Residue replacements in a minibinder against a Sebaldella DUF4252 domain-containing protein

Target, the Sebaldella DUF4252 domain-containing protein: MKKILLVFLFMSLAAFSRGTFTDLKWGDNPDAVVGVLGKADEIDGNEMVYNQLKFLDITFDKLFLGFSGNKLVYWGGVSNVNLEEFKGLAYYFRDKYTANFDTVESDSLIVFKSVSKNNTVLFMIDKSTVNNDSFNIVISDMTEDGMKFIDSVAKSRGQ

Starting binder and initial template: MSRRLSPRDLFRLALYYVAFPDEEIEVLARDGRRIRRVKFRGDDEEPLFDYVEDVLDDALRRRR

A model of the two together, with the target as the first chain:
């Protein structure tokens, strides 16, 4: 009885906290993610997908959480943002990782990749979606294990 | 329009750029025109922001 009441109070307090996505940790299993974010809108292989998830004051049209060996090792999100929102995201990751960006630009894309000791961060701007001062972006963050997993999948498809 | 990717396809494309060396990224990013490569310091974002703003302004002018 009292344990059940304490669980309800804790869940109520967590529901009023900002940035529930920020409560996730690298290595969390899918059940732990459900405990924080609720049921995923879609399961696609090794990925859990959430629609319209708010994180860092950005609403992500889709947010993908990637698991290797039942452990959270990467995530990525797609959103439409303005330049000021993009700057806010860039400042957040600079504060977190402090790493240089290698940038490749084509007629349709700008890709910023930063490999630090612990994590790889990627921003991708879809130039074809520029409208006034907004554009679609991808933001992704991954651990070394996430990087290795993604690399292994990409190389196996290269056959 | 060949550039209108779904969110899932756009994310998959982004993961491709993570997985490949910078030289392969340039090949994959090529769309028959030009590829530009720039390095930015992680401790000073102002050049990065100026670069992004210029590229988006140019892209916006082309989309009109």
């Amino acid at each position: 009885m009292k344990k059940i009441l304490l669980v309800f109070l804790f869940m109520s307090l967590a529901a009023f906290s900002r940035g529930t996505f920020t409560d996730l940790k690298w290595g969390d299993n899918p059940d732990a993610v459900v405990g924080v974010l609720g049921k995923a809108d879609e399961i696609d292989g090794n990925e859990m997908v959430y629609n319209q998830l708010k994180f860092l004051d950005i609403t992500f049209d889709k947010l993908f959480l990637g698991f290797s060996g039942n452990k959270l090792v990467y995530w990525g999100g797609v959103s439409n943002v303005n330049l000021e929102e993009f700057k806010g995201l860039a400042y957040y990751f600079r504060d977190k990782y402090t790493a240089n960006f290698d940038t490749v630009e084509s007629d349709s894309l700008i890709v910023f990749k930063s490999v630090s000791k612990n994590n790889t961060v990627l921003f991708m701007i879809d130039k074809s979606t520029v409208n006034n001062d907004s554009f679609n972006i991808v933001i992704s963050d991954m651990t070394e294990d996430g990087m290795k997993f993604i690399d292994s999948v990409a190389k196996s498809r290269g056959q | 329009m060949s550039r209108r990717l779904s969110p899932r396809d756009l994310f998959r494309l982004a993961l491709y750029y993570v997985a490949f060396p910078d030289e392969e990224i340039e090949v994959l990013a090529r769309d028959g025109r030009r590829i530009r490569r720039v390095k930015f310091r992680g401790d000073d974002e102002e050049p990065l922001f100026d670069y992004v703003e210029d590229v988006l302004d140019d892209a916006l002018r082309r989309r009109r």

All structures and effects on binding were computed, not measured.

The first design changed arginine 12 to histidine and alanine 59 to arginine. In the binder's first helix, Arg12 had formed salt bridges with target Asp44 and Glu47; in its third, Ala59 had rested against target Lys127. The design ranked lower and was set aside. No reliable complex emerged, but histidine, being shorter and mostly uncharged, may have lost the salt bridges, and Arg59 may have been repelled by the lysine.

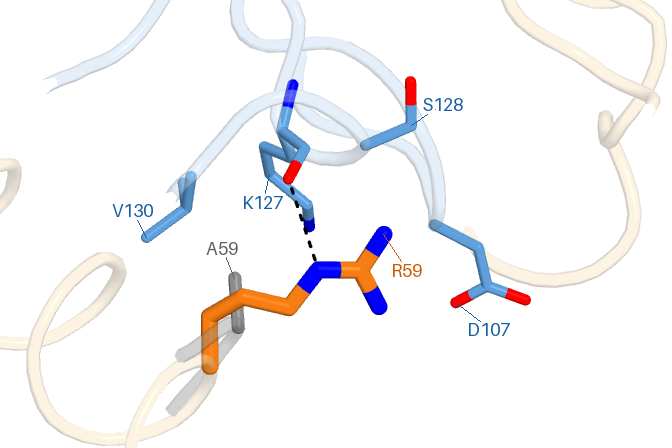
Alanine 59 to arginine near target Lys127 and Val130, with the old side chain gray, the new one orange and target residues blue. These views use one predicted model apiece and draw its polar contacts as dashes; only those that persist from model to model count as bonds in the text.

Valine 18 to methionine was next paired with arginine 37 to threonine. Val18, in the first helix, had contacted target Met142 and Met147, while Arg37, on the binder's strand, had only grazed target Thr103 and Val104. The pair was predicted to be deleterious. Met18 reached target Thr120, Val121, Leu122 and Ser140, with a backbone hydrogen bond to Lys113, and Thr37 remained peripheral. These contacts did not explain the loss.

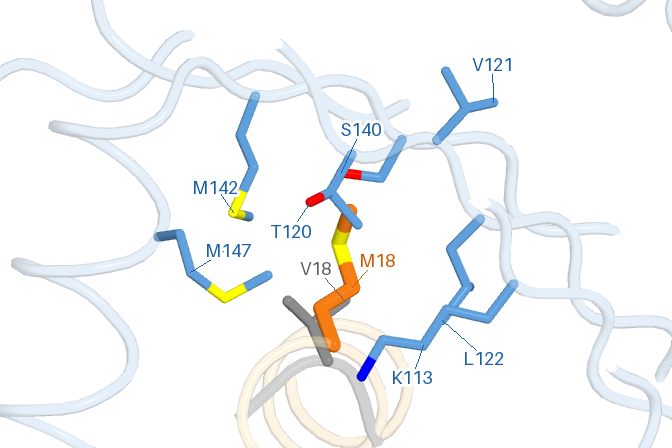
Valine 18 to methionine among target Thr120, Leu122, Ser140 and Met142.

Another design combined valine 18 to glutamine with glycine 42 to glutamine, in a loop where the glycine backbone had hydrogen-bonded to target Asn100. It too ranked below the template. Gln18 hydrogen-bonded to target Thr120 and Ser140, and Gln42 added contacts with target Arg94, Thr98 and Ala99. Burying an amide beside target Leu122 and Met142, or losing glycine's backbone freedom, may have outweighed these additions.

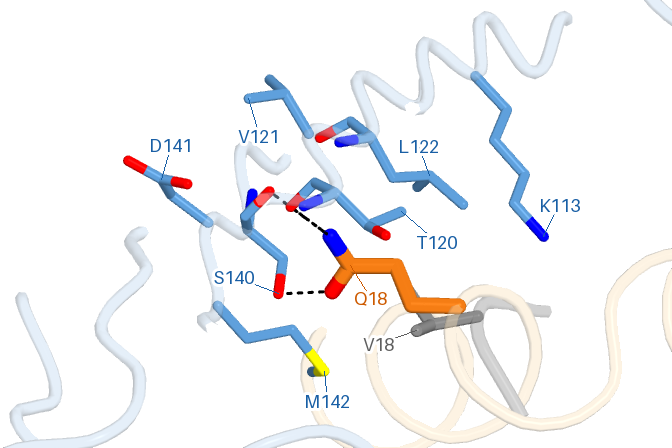
Valine 18 to glutamine beside target Thr120, Ser140 and Met142.

Leucine 15 to serine, at a first-helix position touching target Ile150, was tested with arginine 37 to tyrosine at the edge of the interface. A large predicted loss followed, and the binder could not be placed with confidence. Serine would plausibly leave a hydrophobic surface uncovered, although Tyr37 could also have contributed.

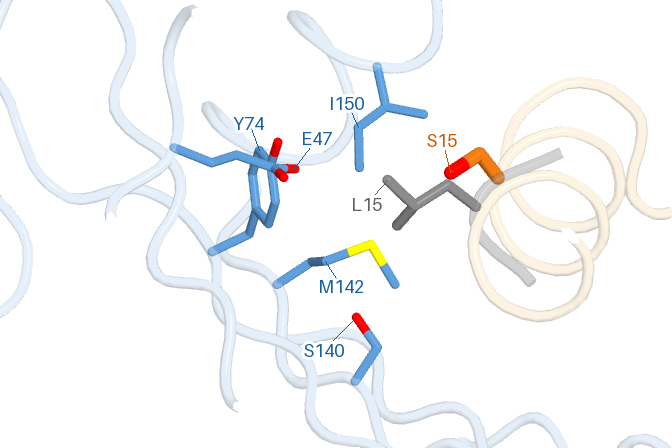
Leucine 15 to serine near target Tyr74, Met142 and Ile150.

Leucine 48 to methionine was a single replacement in the third helix, where the leucine had lain against target Phe112. This design was predicted to bind more tightly and became the template. Met48 retained Phe112 and also reached target Phe86 and Phe101, suggesting that a longer, flexible side chain filled this aromatic pocket better than a branched one.

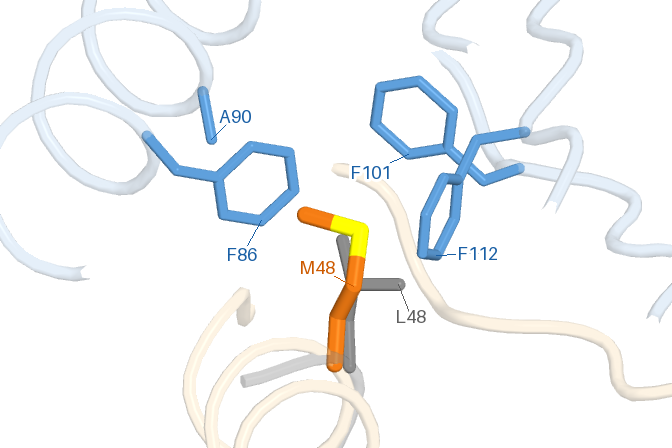
Leucine 48 to methionine among target Phe86, Phe101 and Phe112.

Leucine 28 to valine was then combined with arginine 37 to alanine. Leu28, in the second helix, had made no persistent target contact, and Arg37 only marginal ones. The design ranked far lower, with no dependable binding geometry. Lost contacts offered little explanation; the binder's own fold may have suffered, since valine is poorly suited to helices and alanine to strands.

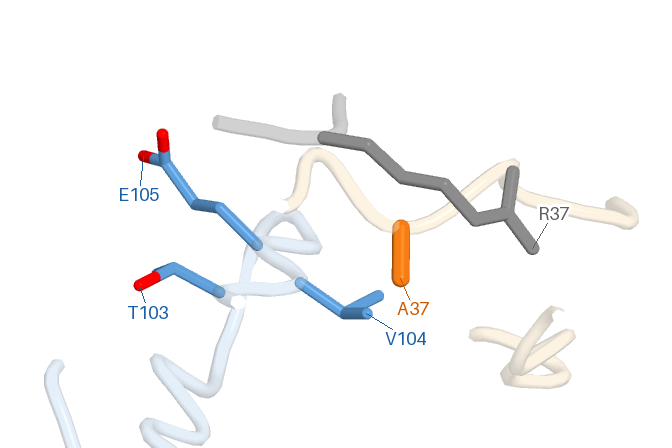
Arginine 37 to alanine, overlaid on the earlier pose, near target Thr103, Val104 and Glu105.

The next replacements were phenylalanine 11 to lysine and valine 52 to aspartate. From the first helix, Phe11 had contacted target Phe64, Tyr74 and Gly76; from the third, Val52 had contacted target Leu83, Phe86, Phe112 and Ile125. The result was strongly deleterious in the prediction. No credible complex was obtained, probably because charges had been placed in hydrophobic sites, where shedding water is costly.

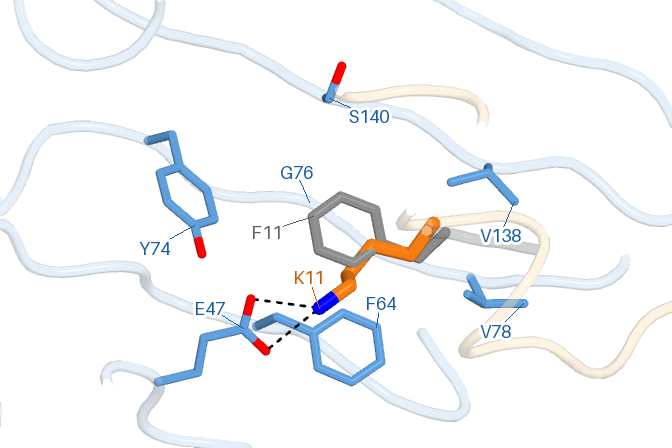
Phenylalanine 11 to lysine near target Phe64, Tyr74 and Gly76.

Valine 18 to methionine returned alongside tyrosine 51 to phenylalanine. Val18 had been touching target Leu122, Met142 and Met147, and Tyr51, in the third helix, had lain against target Glu105 and hydrogen-bonded to it. The design ranked higher, and both replacements were carried forward. Met18 again spread toward target Thr120 and Ser140, while Phe51 kept the Glu105 contact without the hydrogen bond. Fuller packing at position 18 may have helped, although the same methionine had been part of a lower-ranking design with Thr37.

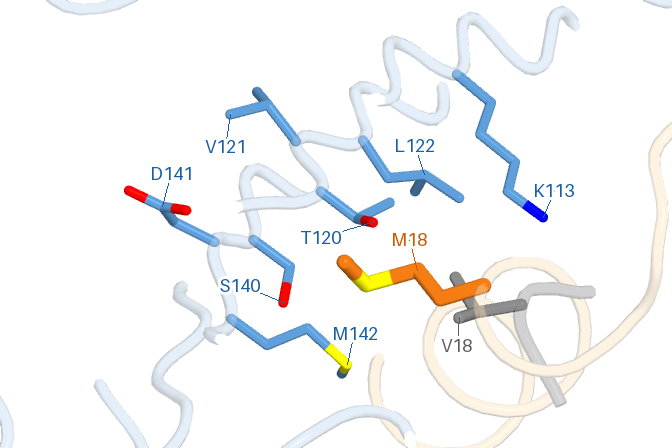
Valine 18 to methionine near target Lys113, Thr120, Leu122 and Met142.

Valine 38 to serine altered a strand residue whose backbone had paired with that of target Thr103. Binding was predicted to be weaker. The backbone pairing survived, so the cost may have come from valine's greater preference for strands or its packing within the binder.

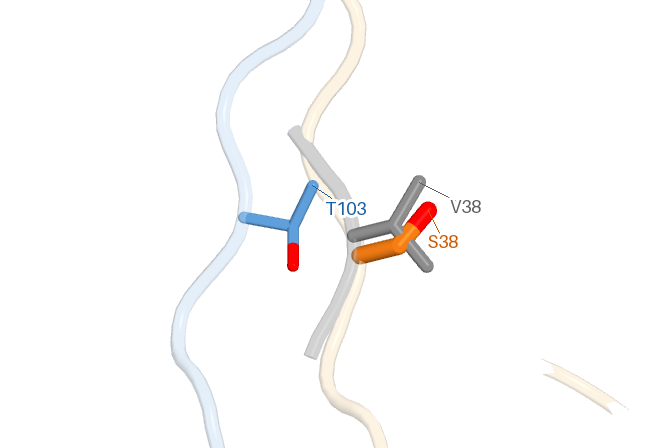
Valine 38 to serine opposite target Thr103.

Phenylalanine 51 to tyrosine restored the hydroxyl on the ring lying against target Glu105. The reversion ranked lower, and Phe51 was retained. Tyr51 regained its hydrogen bond and also touched target Phe112, but that bond apparently did not repay the cost of partly burying a polar group. This comparison isolated a predicted benefit of phenylalanine, whereas the contribution of Met18 remained uncertain.

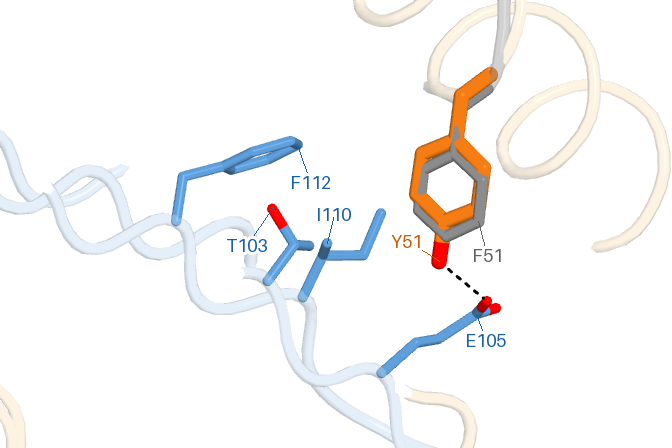
Phenylalanine 51 to tyrosine near target Glu105, Ile110 and Phe112.

Valine 52 to isoleucine and leucine 56 to tyrosine enlarged neighboring side chains on the third helix. Val52 had occupied the hydrophobic site around target Leu83 and Phe112, and Leu56 had touched target Val130 and Phe135. The combination was predicted to bind much more weakly. Ile52 kept the same partners and Tyr56 hydrogen-bonded to the target backbone from Asn132 to Ser134, but binder Phe49 lost target Phe86. The added bulk may have unseated the helix.

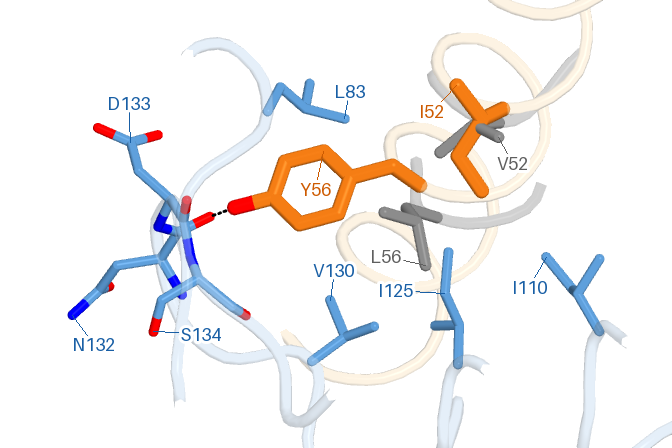
Valine 52 to isoleucine and leucine 56 to tyrosine near target Leu83, Ile125 and Val130.

Tyrosine 17 to phenylalanine was introduced with arginine 33 to glutamate. Tyr17, in the first helix, had contacted target Leu109, Val111 and Met124, and Arg33, in the loop before the strand, had made a backbone hydrogen bond to target Asp107. This gave a large predicted gain and a new template. Phe17 kept its hydrophobic partners and added a backbone hydrogen bond to target Lys113. Despite the like charge of Asp107, Glu33 hydrogen-bonded to target Ser106 and Ser108 and to that loop's backbone. Either this network or removal of a hydroxyl from a nonpolar site could have driven the gain.

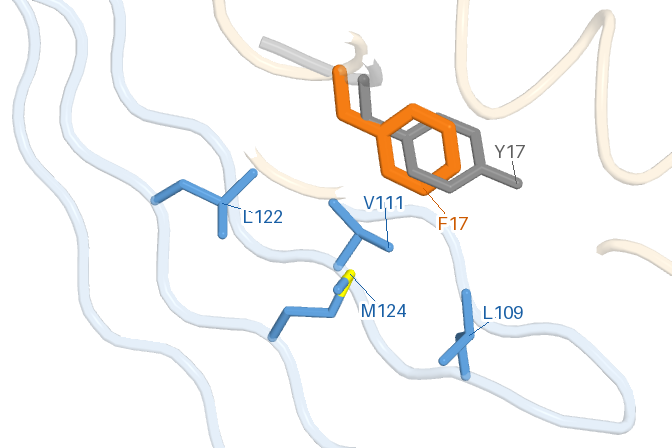
Tyrosine 17 to phenylalanine against target Leu109, Val111 and Met124.

A further design carried phenylalanine 40 to tyrosine and glutamate 53 to phenylalanine. Phe40, on the strand, had paired with the backbone of target Phe101 and contacted Thr103 and Phe112; Glu53, in the third helix, had touched target Leu83. It ranked far below the template. Tyr40 kept only the backbone pairing, and Phe53 shifted to target Phe86 and Lys87. The hydroxyl may have displaced ring 40 from its hydrophobic seat, though Phe53 could have shared responsibility.

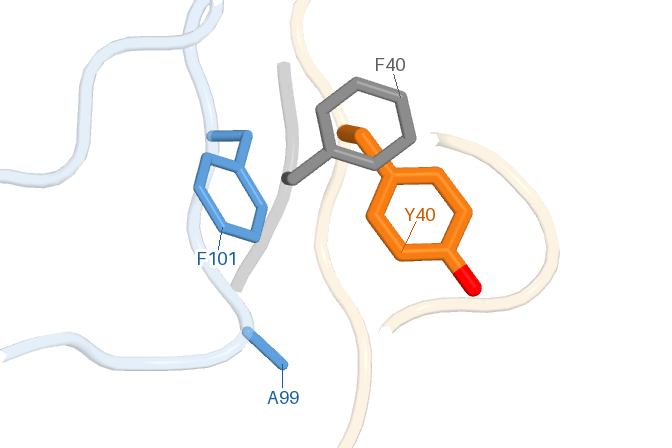
Phenylalanine 40 to tyrosine near target Ala99 and Phe101, with the earlier binder overlaid on the new pose.

Proline 7 to aspartate changed the start of the first helix, which had rested on target Lys62 and Val78. The replacement was predicted to be neutral and was not adopted. Asp7 preserved both contacts, and any attraction to Lys62 may have been offset by the nearby target Asp61.

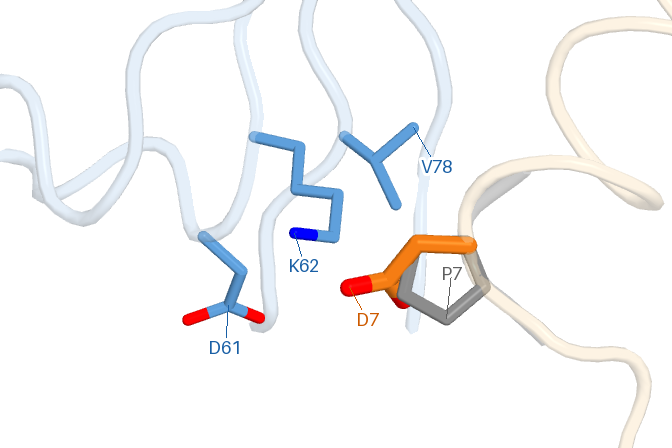
Proline 7 to aspartate beside target Asp61, Lys62 and Val78.

Glutamate 33 to aspartate shortened the side chain that had hydrogen-bonded to the target loop from Ser106 to Ser108. The predicted loss was large, and Glu33 stayed. Asp33 still bonded to both serines but no longer to the loop backbone, and binder Arg34 lost its backbone pairing with target Asp107. With charge unchanged, glutamate's extra reach appeared to be what mattered.

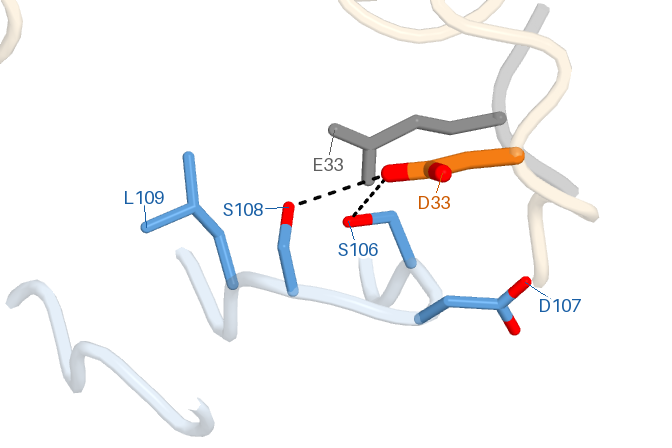
Glutamate 33 to aspartate at target Ser106, Asp107 and Ser108.

Arginine 34 to tryptophan was combined with isoleucine 35 to phenylalanine, where the loop enters the strand. Arg34 had formed a salt bridge and backbone hydrogen bonds with target Asp107, while Ile35 had only brushed target Val104, Glu105 and Ser106. The design ranked much lower. Phe35 settled against those residues and target Leu109, but Trp34 made little contact, so the added packing probably could not make up for losing the Asp107 interactions.

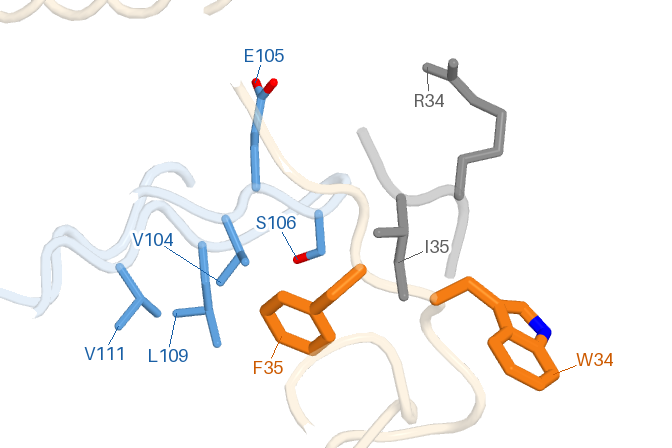
Arginine 34 to tryptophan and isoleucine 35 to phenylalanine near target Val104, Glu105 and Ser106, with the earlier binder overlaid on the new pose.

The best design overall carried Phe17, Met18, Glu33, Met48 and Phe51. It ranked far above the starting binder and had a confidently predicted interface.

Final binder: MSRRLSPRDLFRLALYFMAFPDEEIEVLARDGERIRRVKFRGDDEEPMFDFVEDVLDDALRRRR

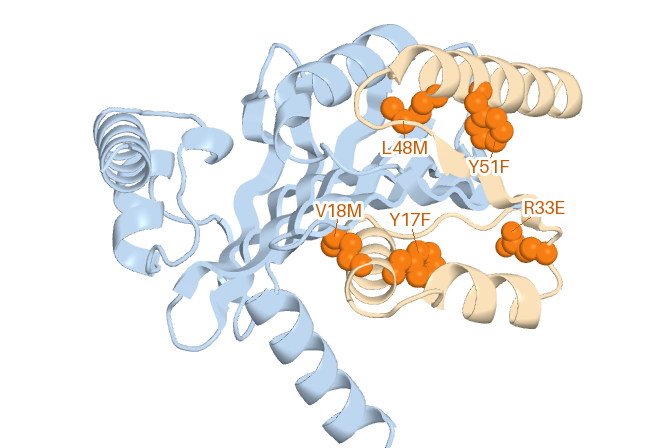
The final complex, with the target pale blue, the binder pale orange and side chains that differ from the start as orange spheres.

Overall, the predictions favored two hydrophobic helical faces and a strand paired with the target backbone. Binder Phe11, Leu15, Phe17 and Met18 covered the target surface around Tyr74, Val111, Leu122 and Met142, while Phe40, Met48, Phe49, Val52 and Leu56 engaged the region around target Phe86, Phe112 and Phe135. Single replacements supported flexible methionine at binder position 48, a ring without a hydroxyl at 51, valine over serine at 38 and full-length glutamate at 33; position 7 tolerated aspartate. The favored design also kept salt bridges from binder Arg8 to target Glu42 and Asp44, and from binder Arg34 to target Asp107.

On the less certain evidence of paired replacements, the predictions argued against charged or polar groups at binder positions 11, 15, 40 and 52, extra bulk at 52 and 56, and removal of Arg12, Arg34 or Arg37. Added hydrogen bonds were not enough by themselves, and appeared useful mainly when they left the hydrophobic packing and backbone pairing intact.